Mutating a minibinder against a bacterial NifU-like protein

Target, NifU-like protein: MQDLTDLYQSVILDHNRRPRNRGKLPTANRVAHGENPSCGDQCTVYLRLDGDRIGDISFDGSGCAISQASASLMTLNLKGKTAPEAEAIYADVHHLVTTGKVDENNLSDLAALAGVHQFPARIKCATLGWHAALNALKGDPITATTETHKD

Starting binder: DEEEEEELEKLLYRLLNAIIDLEFLFAENPDKFSEEEKKRLYELRDKYKDIVTDEEIDEHMRKFIKKIEELIDEIEDFYEEMKKKLN

Folding the sequences together gives this model.
């Protein structure tokens, strides 16, 4: 059990040290923003939808170690996917972060997020980037804040 | 060398755990802290990010070991201060 905990920490640290697909995406045709006021996290997801597939995807923003690592993992898992495929992947992630149960037949770095299930506030951190990505696929930019922006 | 690499790795995990614990304390108590205290959390998150993303960390291990130890102390001291306010 401790070796699995160390493995999960190493994935979180790796994605904090070397975030994948971080920054604005100049070719993006879809953008969405999300915020988690509880911990001051914000995440913007940029993606380019090529027909029905995500041709490229990036994230930017500031946030806790968990939300940043989760957003980085999200970009790797959603690149090349259709919207229905992205929704199915997120359903698996939601199950993972709410139950902590790892599917041994789907060995993925996403398993590093399993530990958040013990802490409901961390589930919000872990899912922020995923919600922003799914909102960007719908073409409806959504701000998850108590303040309303003119738009 | 191997001893510095091992020490650096241990410190990076300690730093990660320290910042996560601090972030968790704030996330579970969203209305218990002032804007000044939240600003200090955000400053420590920025310091954490700057250290762990620095591309020179592997080339200058002794320099970063000291920086990481200092940041760990800063985060842990702030965490204990904030935890005492909740009691």
């Amino acid at each position: 059990m401790q070796d699995l905990t160390d493995l999960y920490q190493s994935v979180i640290l790796d994605h904090n040290r070397r975030p994948r697909n971080r920054g604005k995406l100049p070719t993006a045709n879809r953008v969405a923003h999300g915020e988690n006021p509880s911990c001051g996290d914000q995440c913007t997801v940029y993606l380019r939808l090529d027909g029905d597939r995500i041709g490229d995807i990036s994230f930017d923003g500031s946030g806790c170690a968990i939300s940043q690592a989760s957003a980085s993992l999200m970009t790797l898992n959603l690149k090349g996917k259709t919207a229905p495929e992205a929704e199915a992947i997120y359903a698996d992630v939601h199950h993972l972060v709410t139950t902590g149960k790892v599917d041994e037949n789907n060995l993925s770095d996403l398993a590093a997020l399993a530990g958040v299930h013990q802490f409901p506030a961390r589930i919000k951190c872990a899912t922020l980037g995923w919600h922003a990505a799914l909102n960007a696929l719908k073409g409806d930019p959504i701000t998850a804040t108590t303040e309303t922006h003119k738009d | 060398d191997e001893e510095e690499e091992e020490e650096l790795e241990k410190l990076l995990y300690r730093l990660l755990n320290a910042i996560i614990d601090l972030e968790f304390l704030f996330a579970e108590n969203p209305d218990k802290f002032s804007e000044e205290e939240k600003k200090r959390l955000y400053e420590l998150r920025d310091k954490y990010k700057d250290i762990v993303t620095d591309e020179e960390i592997d080339e200058h291990m002794r320099k970063f070991i000291k920086k990481i130890e200092e940041l760990i102390d800063e985060i842990e001291d702030f965490y204990e201060e904030m935890k005492k306010k909740l009691n």

Nothing here was measured: the structures and the effects of the mutations all came from a structure prediction model.

1. The first variant combined N17H and F26W in the binder's first helix with R45F in its second. N17 had hydrogen-bonded to target Q9, and F26 had grazed target S38. R45 had hydrogen-bonded to the backbone of target C39 and G40, formed a salt bridge with D41 and rested on G63. The variant was far inferior by the score. W26 reached target C39, but H17 had no stable partner and F45 only brushed G63 and C64. Losing the arginine's polar network was a plausible cause, though the three mutations were not separated.

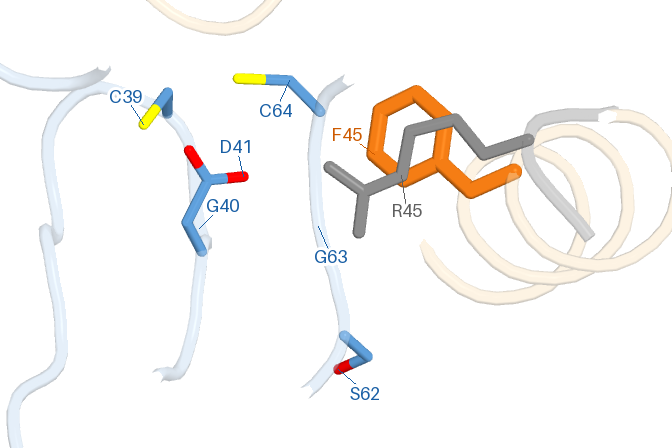
R45F near target C39, G40, D41 and G63, with the old side chain gray, the new one orange and target residues blue. These views use one predicted model apiece and draw its polar contacts as dashes; the text follows the consensus of the predictions, so the two can differ.

2. V52E, in the second helix, replaced a valine that lay against target N16 and R17 and hydrogen-bonded to R17 through its backbone. This was predicted to weaken binding greatly, and the model could not place the binder with confidence. Despite the neighboring target arginine, the site may have suited a compact nonpolar group better than a charge that needs solvation.

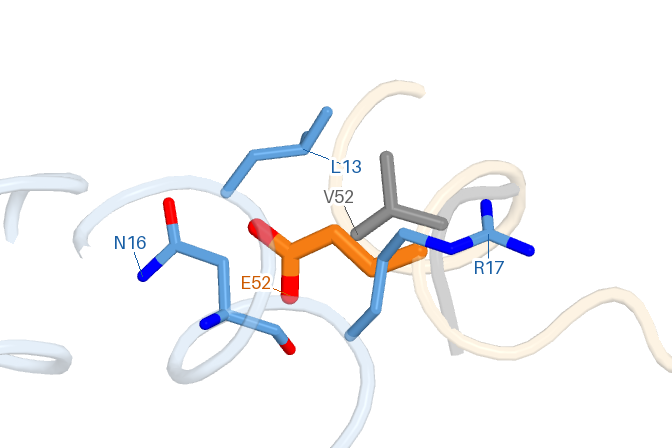
V52E beside target L13, N16 and R17.

3. A27Y enlarged a first-helix alanine that had only skimmed target S38, C39 and A121. The modelled interface deteriorated. Y27 contacted target C39, D41, C64 and C125, hydrogen-bonding to D41 and the C64 backbone, and binder F26 and Y42 picked up contacts with C39. However, Y42 left target G40, and binder R45 lost its backbone bonds to C39 and G40. The ring seemingly gained its contacts at the expense of better ones.

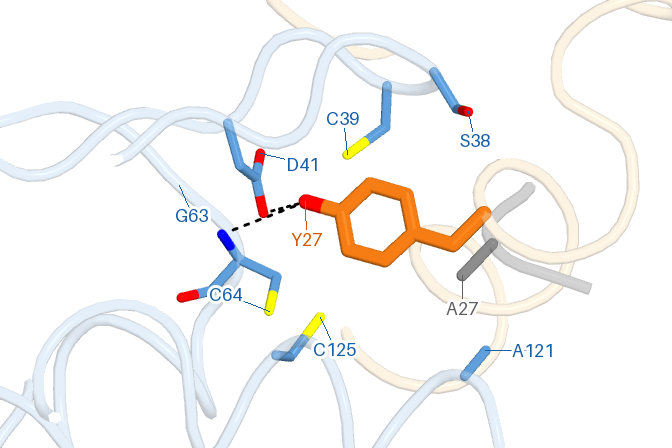
A27Y among target C39, D41, C64 and C125.

4. L12V, F24N and A27P all altered the first helix. L12 had lightly touched target L13 and R17, F24 had lain against target F119 and R122, and A27 had made the glancing contacts just described. Together they were predicted to be strongly deleterious. V12 met target L13, N24 hydrogen-bonded to R122 but left F119, and P27 contacted C39, A121 and R122. Binder E23 and R45 gained contacts while L16 and P30 lost some. Proline may have strained the helix, but it was not tested alone.

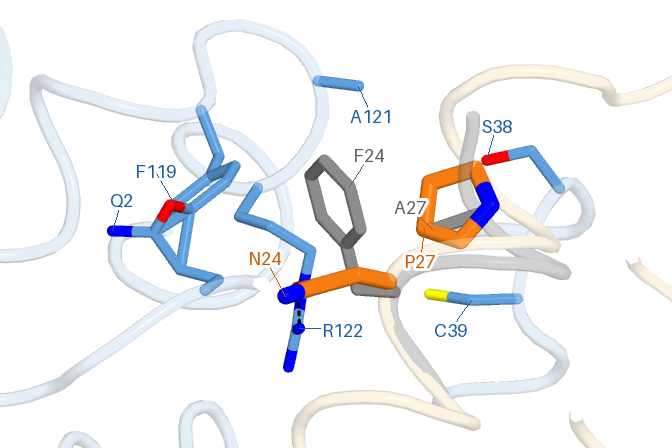
A27P and F24N near target C39, F119, A121 and R122.

5. E23A trimmed a first-helix glutamate that sat against target C64 and hydrogen-bonded to the backbone of A65. Predicted binding weakened sharply, and no reliable docking emerged. A carboxylate suits an exposed backbone NH near the start of a helix, where target A65 lies, and alanine could offer no such bond.

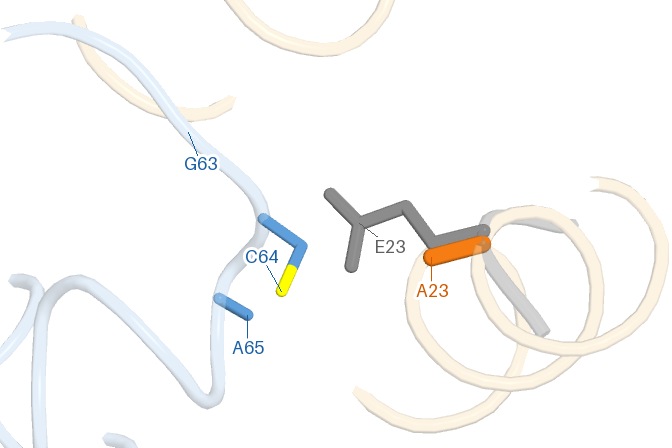
E23A by target G63, C64 and A65, with the variant overlaid on the baseline pose.

6. F24T put a small polar residue where the phenyl ring had met target F119 and R122. The modelled interface improved, and this became the baseline. T24 kept both contacts and added a hydrogen bond to R122. Binder E23 also formed a salt bridge with R122, while A27 settled onto target A121 and R45 onto C64. The smaller side chain probably let the helix sit closer.

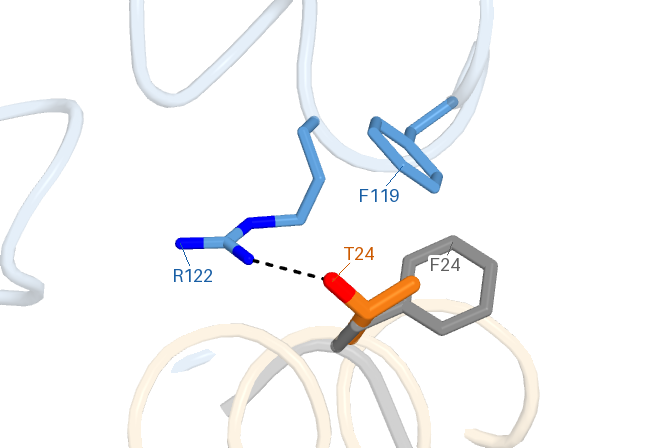
F24T against target F119 and R122.

7. E23I exchanged the glutamate, now engaging target C64, A65 and R122, for a branched hydrophobe. It proved far inferior by the score, with no dependable binding mode. Since isoleucine fared poorly as alanine had, the carboxylate seemed to matter more than bulk.

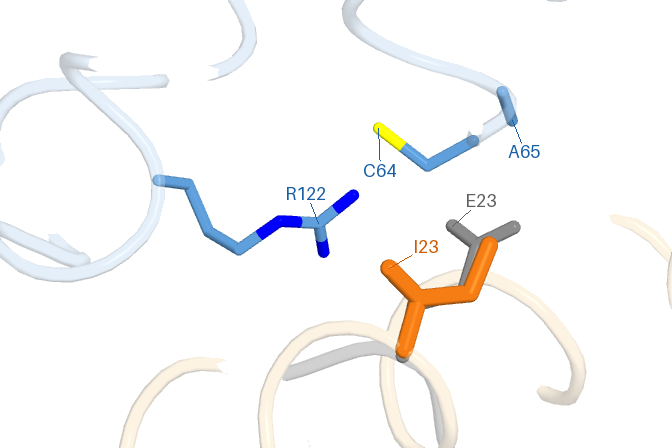
E23I near target C64, A65 and R122, with the variant overlaid on the baseline pose.

8. K49F replaced a second-helix lysine whose positive charge lay close to target R22. The mutation was predicted to strengthen binding and was carried forward. F49 nestled against target N16, C64, A65 and Q68, and binder R45 added a hydrogen bond to the G63 backbone. The ring likely both relieved repulsion and covered unused surface.

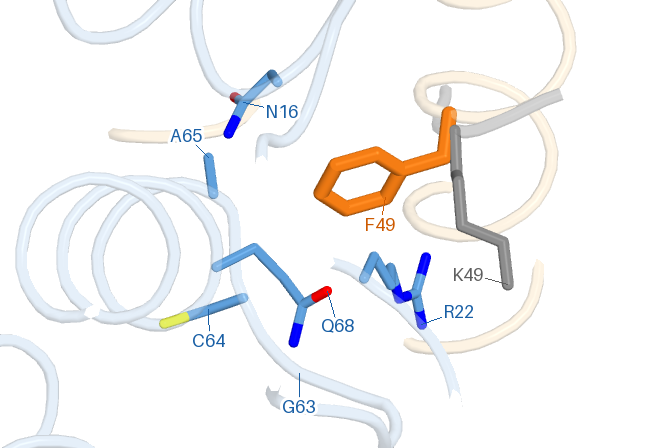
K49F among target N16, R22, C64, A65 and Q68.

9. I20T changed a first-helix residue whose backbone hydrogen-bonded to target R122. It was predicted to be neutral, so the baseline stayed. T20 preserved the bond, as expected of a main-chain interaction, although binder R45 slipped off target C64.

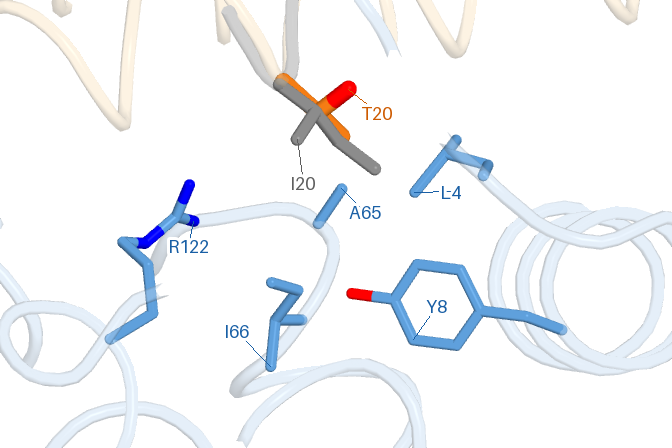
I20T near target Y8, A65, I66 and R122.

10. R45T shortened the arginine that bonded to the backbone of target C39, G40 and G63, paired with D41 and leaned on G63 and C64. The modelled interface deteriorated severely. T45 touched only target R122, suggesting that the binder had shifted. Threonine presumably lacked the reach and charge to hold these target segments together.

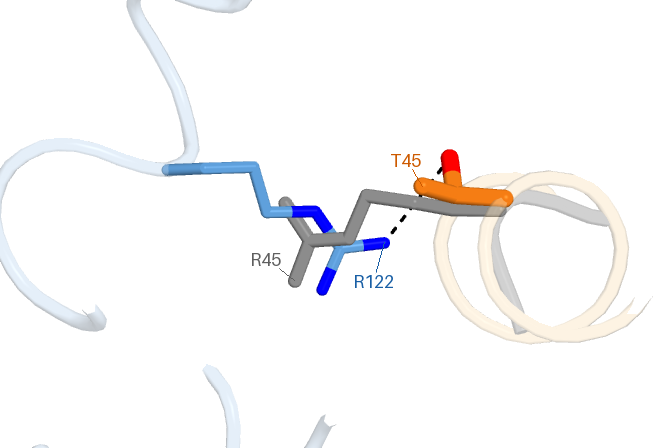
R45T and target R122, with the baseline binder overlaid on the new pose.

11. Y13K, E23R and F26Y came together in the first helix. Y13 had covered target Q9, S10 and L13, E23 had engaged C64, A65 and R122, and F26 had grazed S38. The set was predicted to be highly deleterious, leaving the binder's placement uncertain. Reversing the charge beside target R122 was a likely contributor, but the individual effects were unresolved.

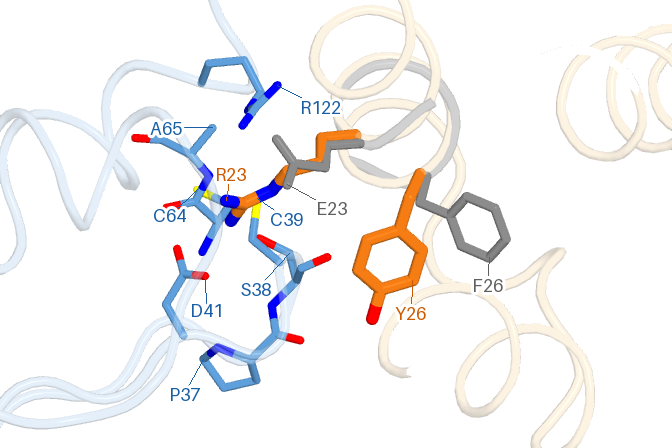
E23R and F26Y near target S38, C39, C64, A65 and R122, with the variant overlaid on the baseline pose.

12. T53R lengthened a second-helix threonine that rested on target R17. The score was essentially unchanged, and the mutation was not kept. R53 retained that contact and hydrogen-bonded to target Q68 and the N16 backbone, but brought positive charge near R22. Binder F49 also lost target A65, and V52 lost N16, so gains and losses may have cancelled.

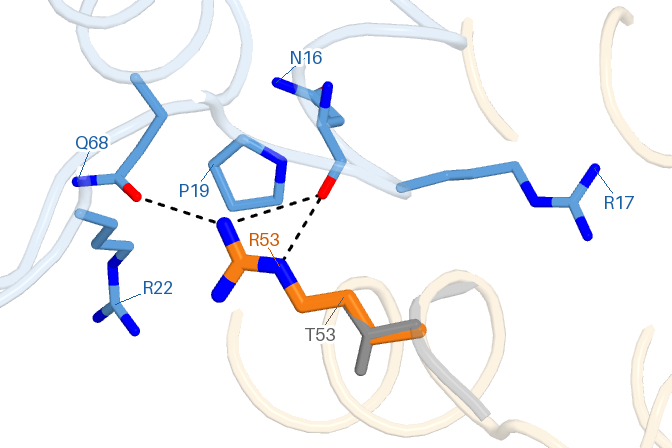
T53R among target N16, R17, R22 and Q68.

13. E23H, E28K and R45Q were applied at once. E23 had held target C64, A65 and R122, E28 had just reached A121, and R45 had gripped C39 to D41, G63 and C64. Binding was predicted to weaken drastically, and the model settled on no trustworthy arrangement. This fitted the single substitutions at binder positions 23 and 45, without revealing each mutation's share.

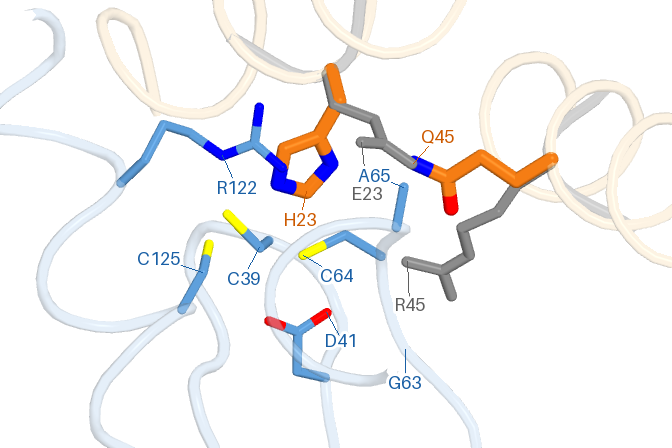
R45Q and E23H near target D41, G63, C64, A65 and R122, with the variant overlaid on the baseline pose.

14. A27G removed the binder methyl group that lay on target A121. The modelled interface was about as good as before, and alanine was retained. G27 only skimmed target S38, C39 and A121, so the methyl contact apparently contributed little.

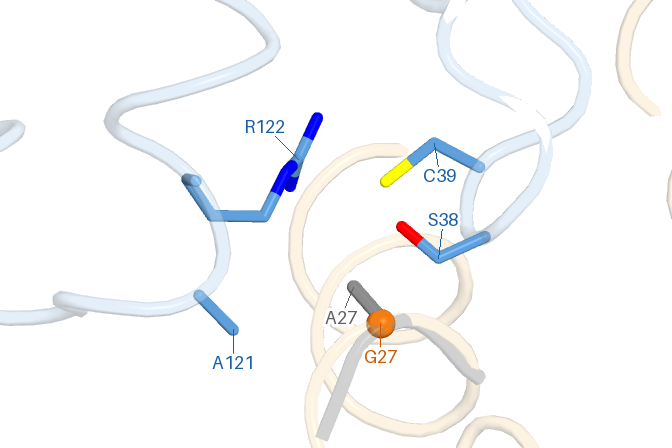
A27G near target S38, C39 and A121.

15. K10Q was combined with I20T and T53R. In the first helix, K10 had no lasting target contact and I20 made its backbone bond to target R122; in the second, T53 rested on target R17. This variant was superior by the score and became the baseline. Q10 remained unengaged and T20 kept the bond. R53 repeated its earlier contacts and also lay against target R22, despite their like charges, while binder F49 and V52 again lost A65 and N16. I20T and T53R had each been neutral and K10Q was never tried alone, so the contacts did not clearly explain the gain.

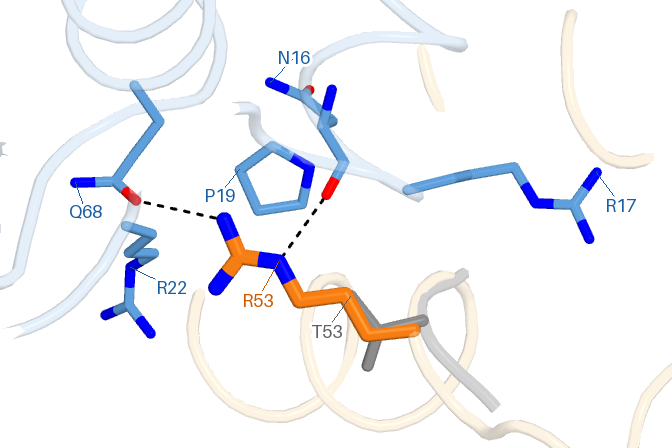
T53R beside target N16, R17, P19, R22 and Q68.

16. Y42D swapped a second-helix tyrosine lying on target G40 for a short acid. It was predicted to be deleterious. D42 found no consistent partner, and binder R45 lost its bonds to target C39, G40 and D41. The ring may have supported the arginine's grip, and an acid near target D41 may have added repulsion.

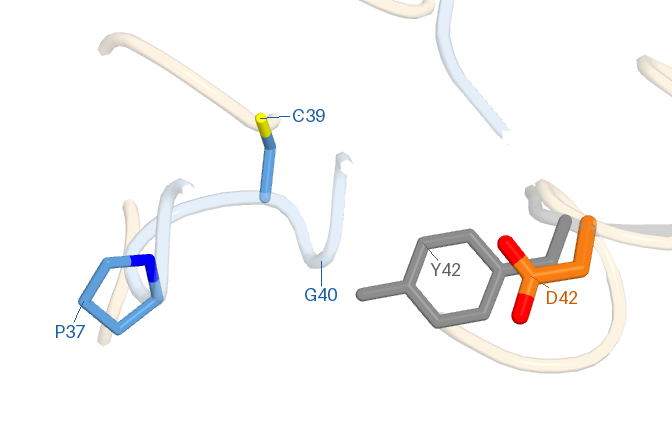
Y42D by target P37, C39 and G40.

17. F49A removed the binder ring that contacted target N16, C64 and Q68. The result was inferior by the score. A49 made no sustained contact, and binder V52 regaining target N16 did not compensate. Alanine avoids repulsion from target R22 too, so the ring's packing evidently mattered in its own right.

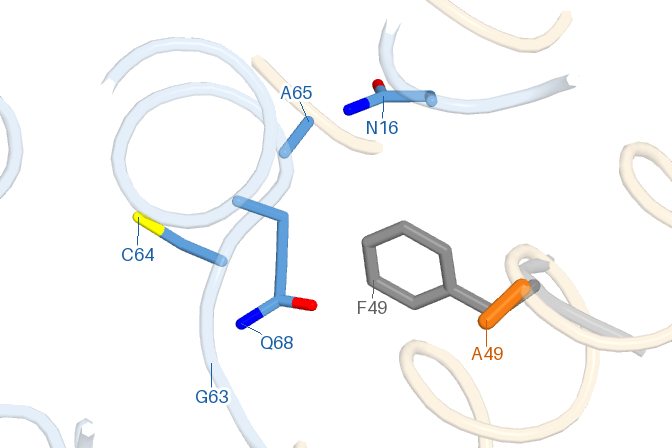
F49A near target N16, C64, A65 and Q68.

The best design was variant 15, carrying K10Q, I20T, F24T, K49F and T53R. It was far superior to the start by the score, with a confidently predicted interface.

Final binder: DEEEEEELEQLLYRLLNAITDLETLFAENPDKFSEEEKKRLYELRDKYFDIVRDEEIDEHMRKFIKKIEELIDEIEDFYEEMKKKLN

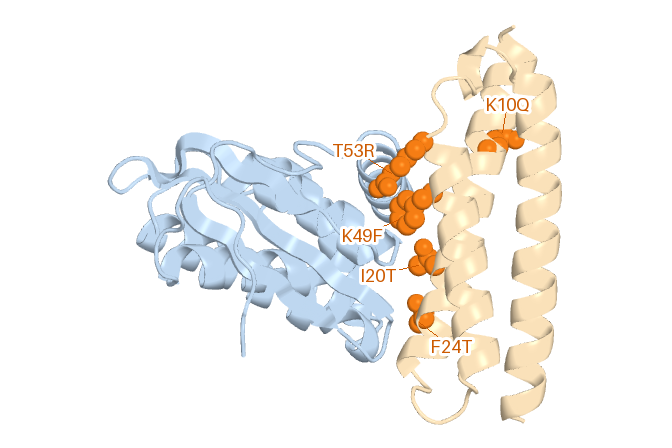
The final complex, with the target pale blue, the binder pale orange and side chains that differ from the start as orange spheres.

For this target, the predictions favored two charged binder anchors: glutamate at 23 for the target's A65 backbone and R122, and arginine at 45 for D41 and the backbone of C39, G40 and G63. Around them, they favored threonine at 24 against target F119 and R122, an aromatic ring at 49 against N16, C64 and Q68, tyrosine at 42 over G40, and valine at 52 beside R17. Binder Y13, L16 and N17 lined the target helix around Q9 and L13, and Y48 bonded to target N16, though none was tested singly. Binder positions 20 and 53 tolerated the substitutions tried, and 27 did best when small. The predictions disfavored replacing either anchor, acids at 42 or 52, lysine or alanine at 49, and a bulky residue at 27 that disturbed R45.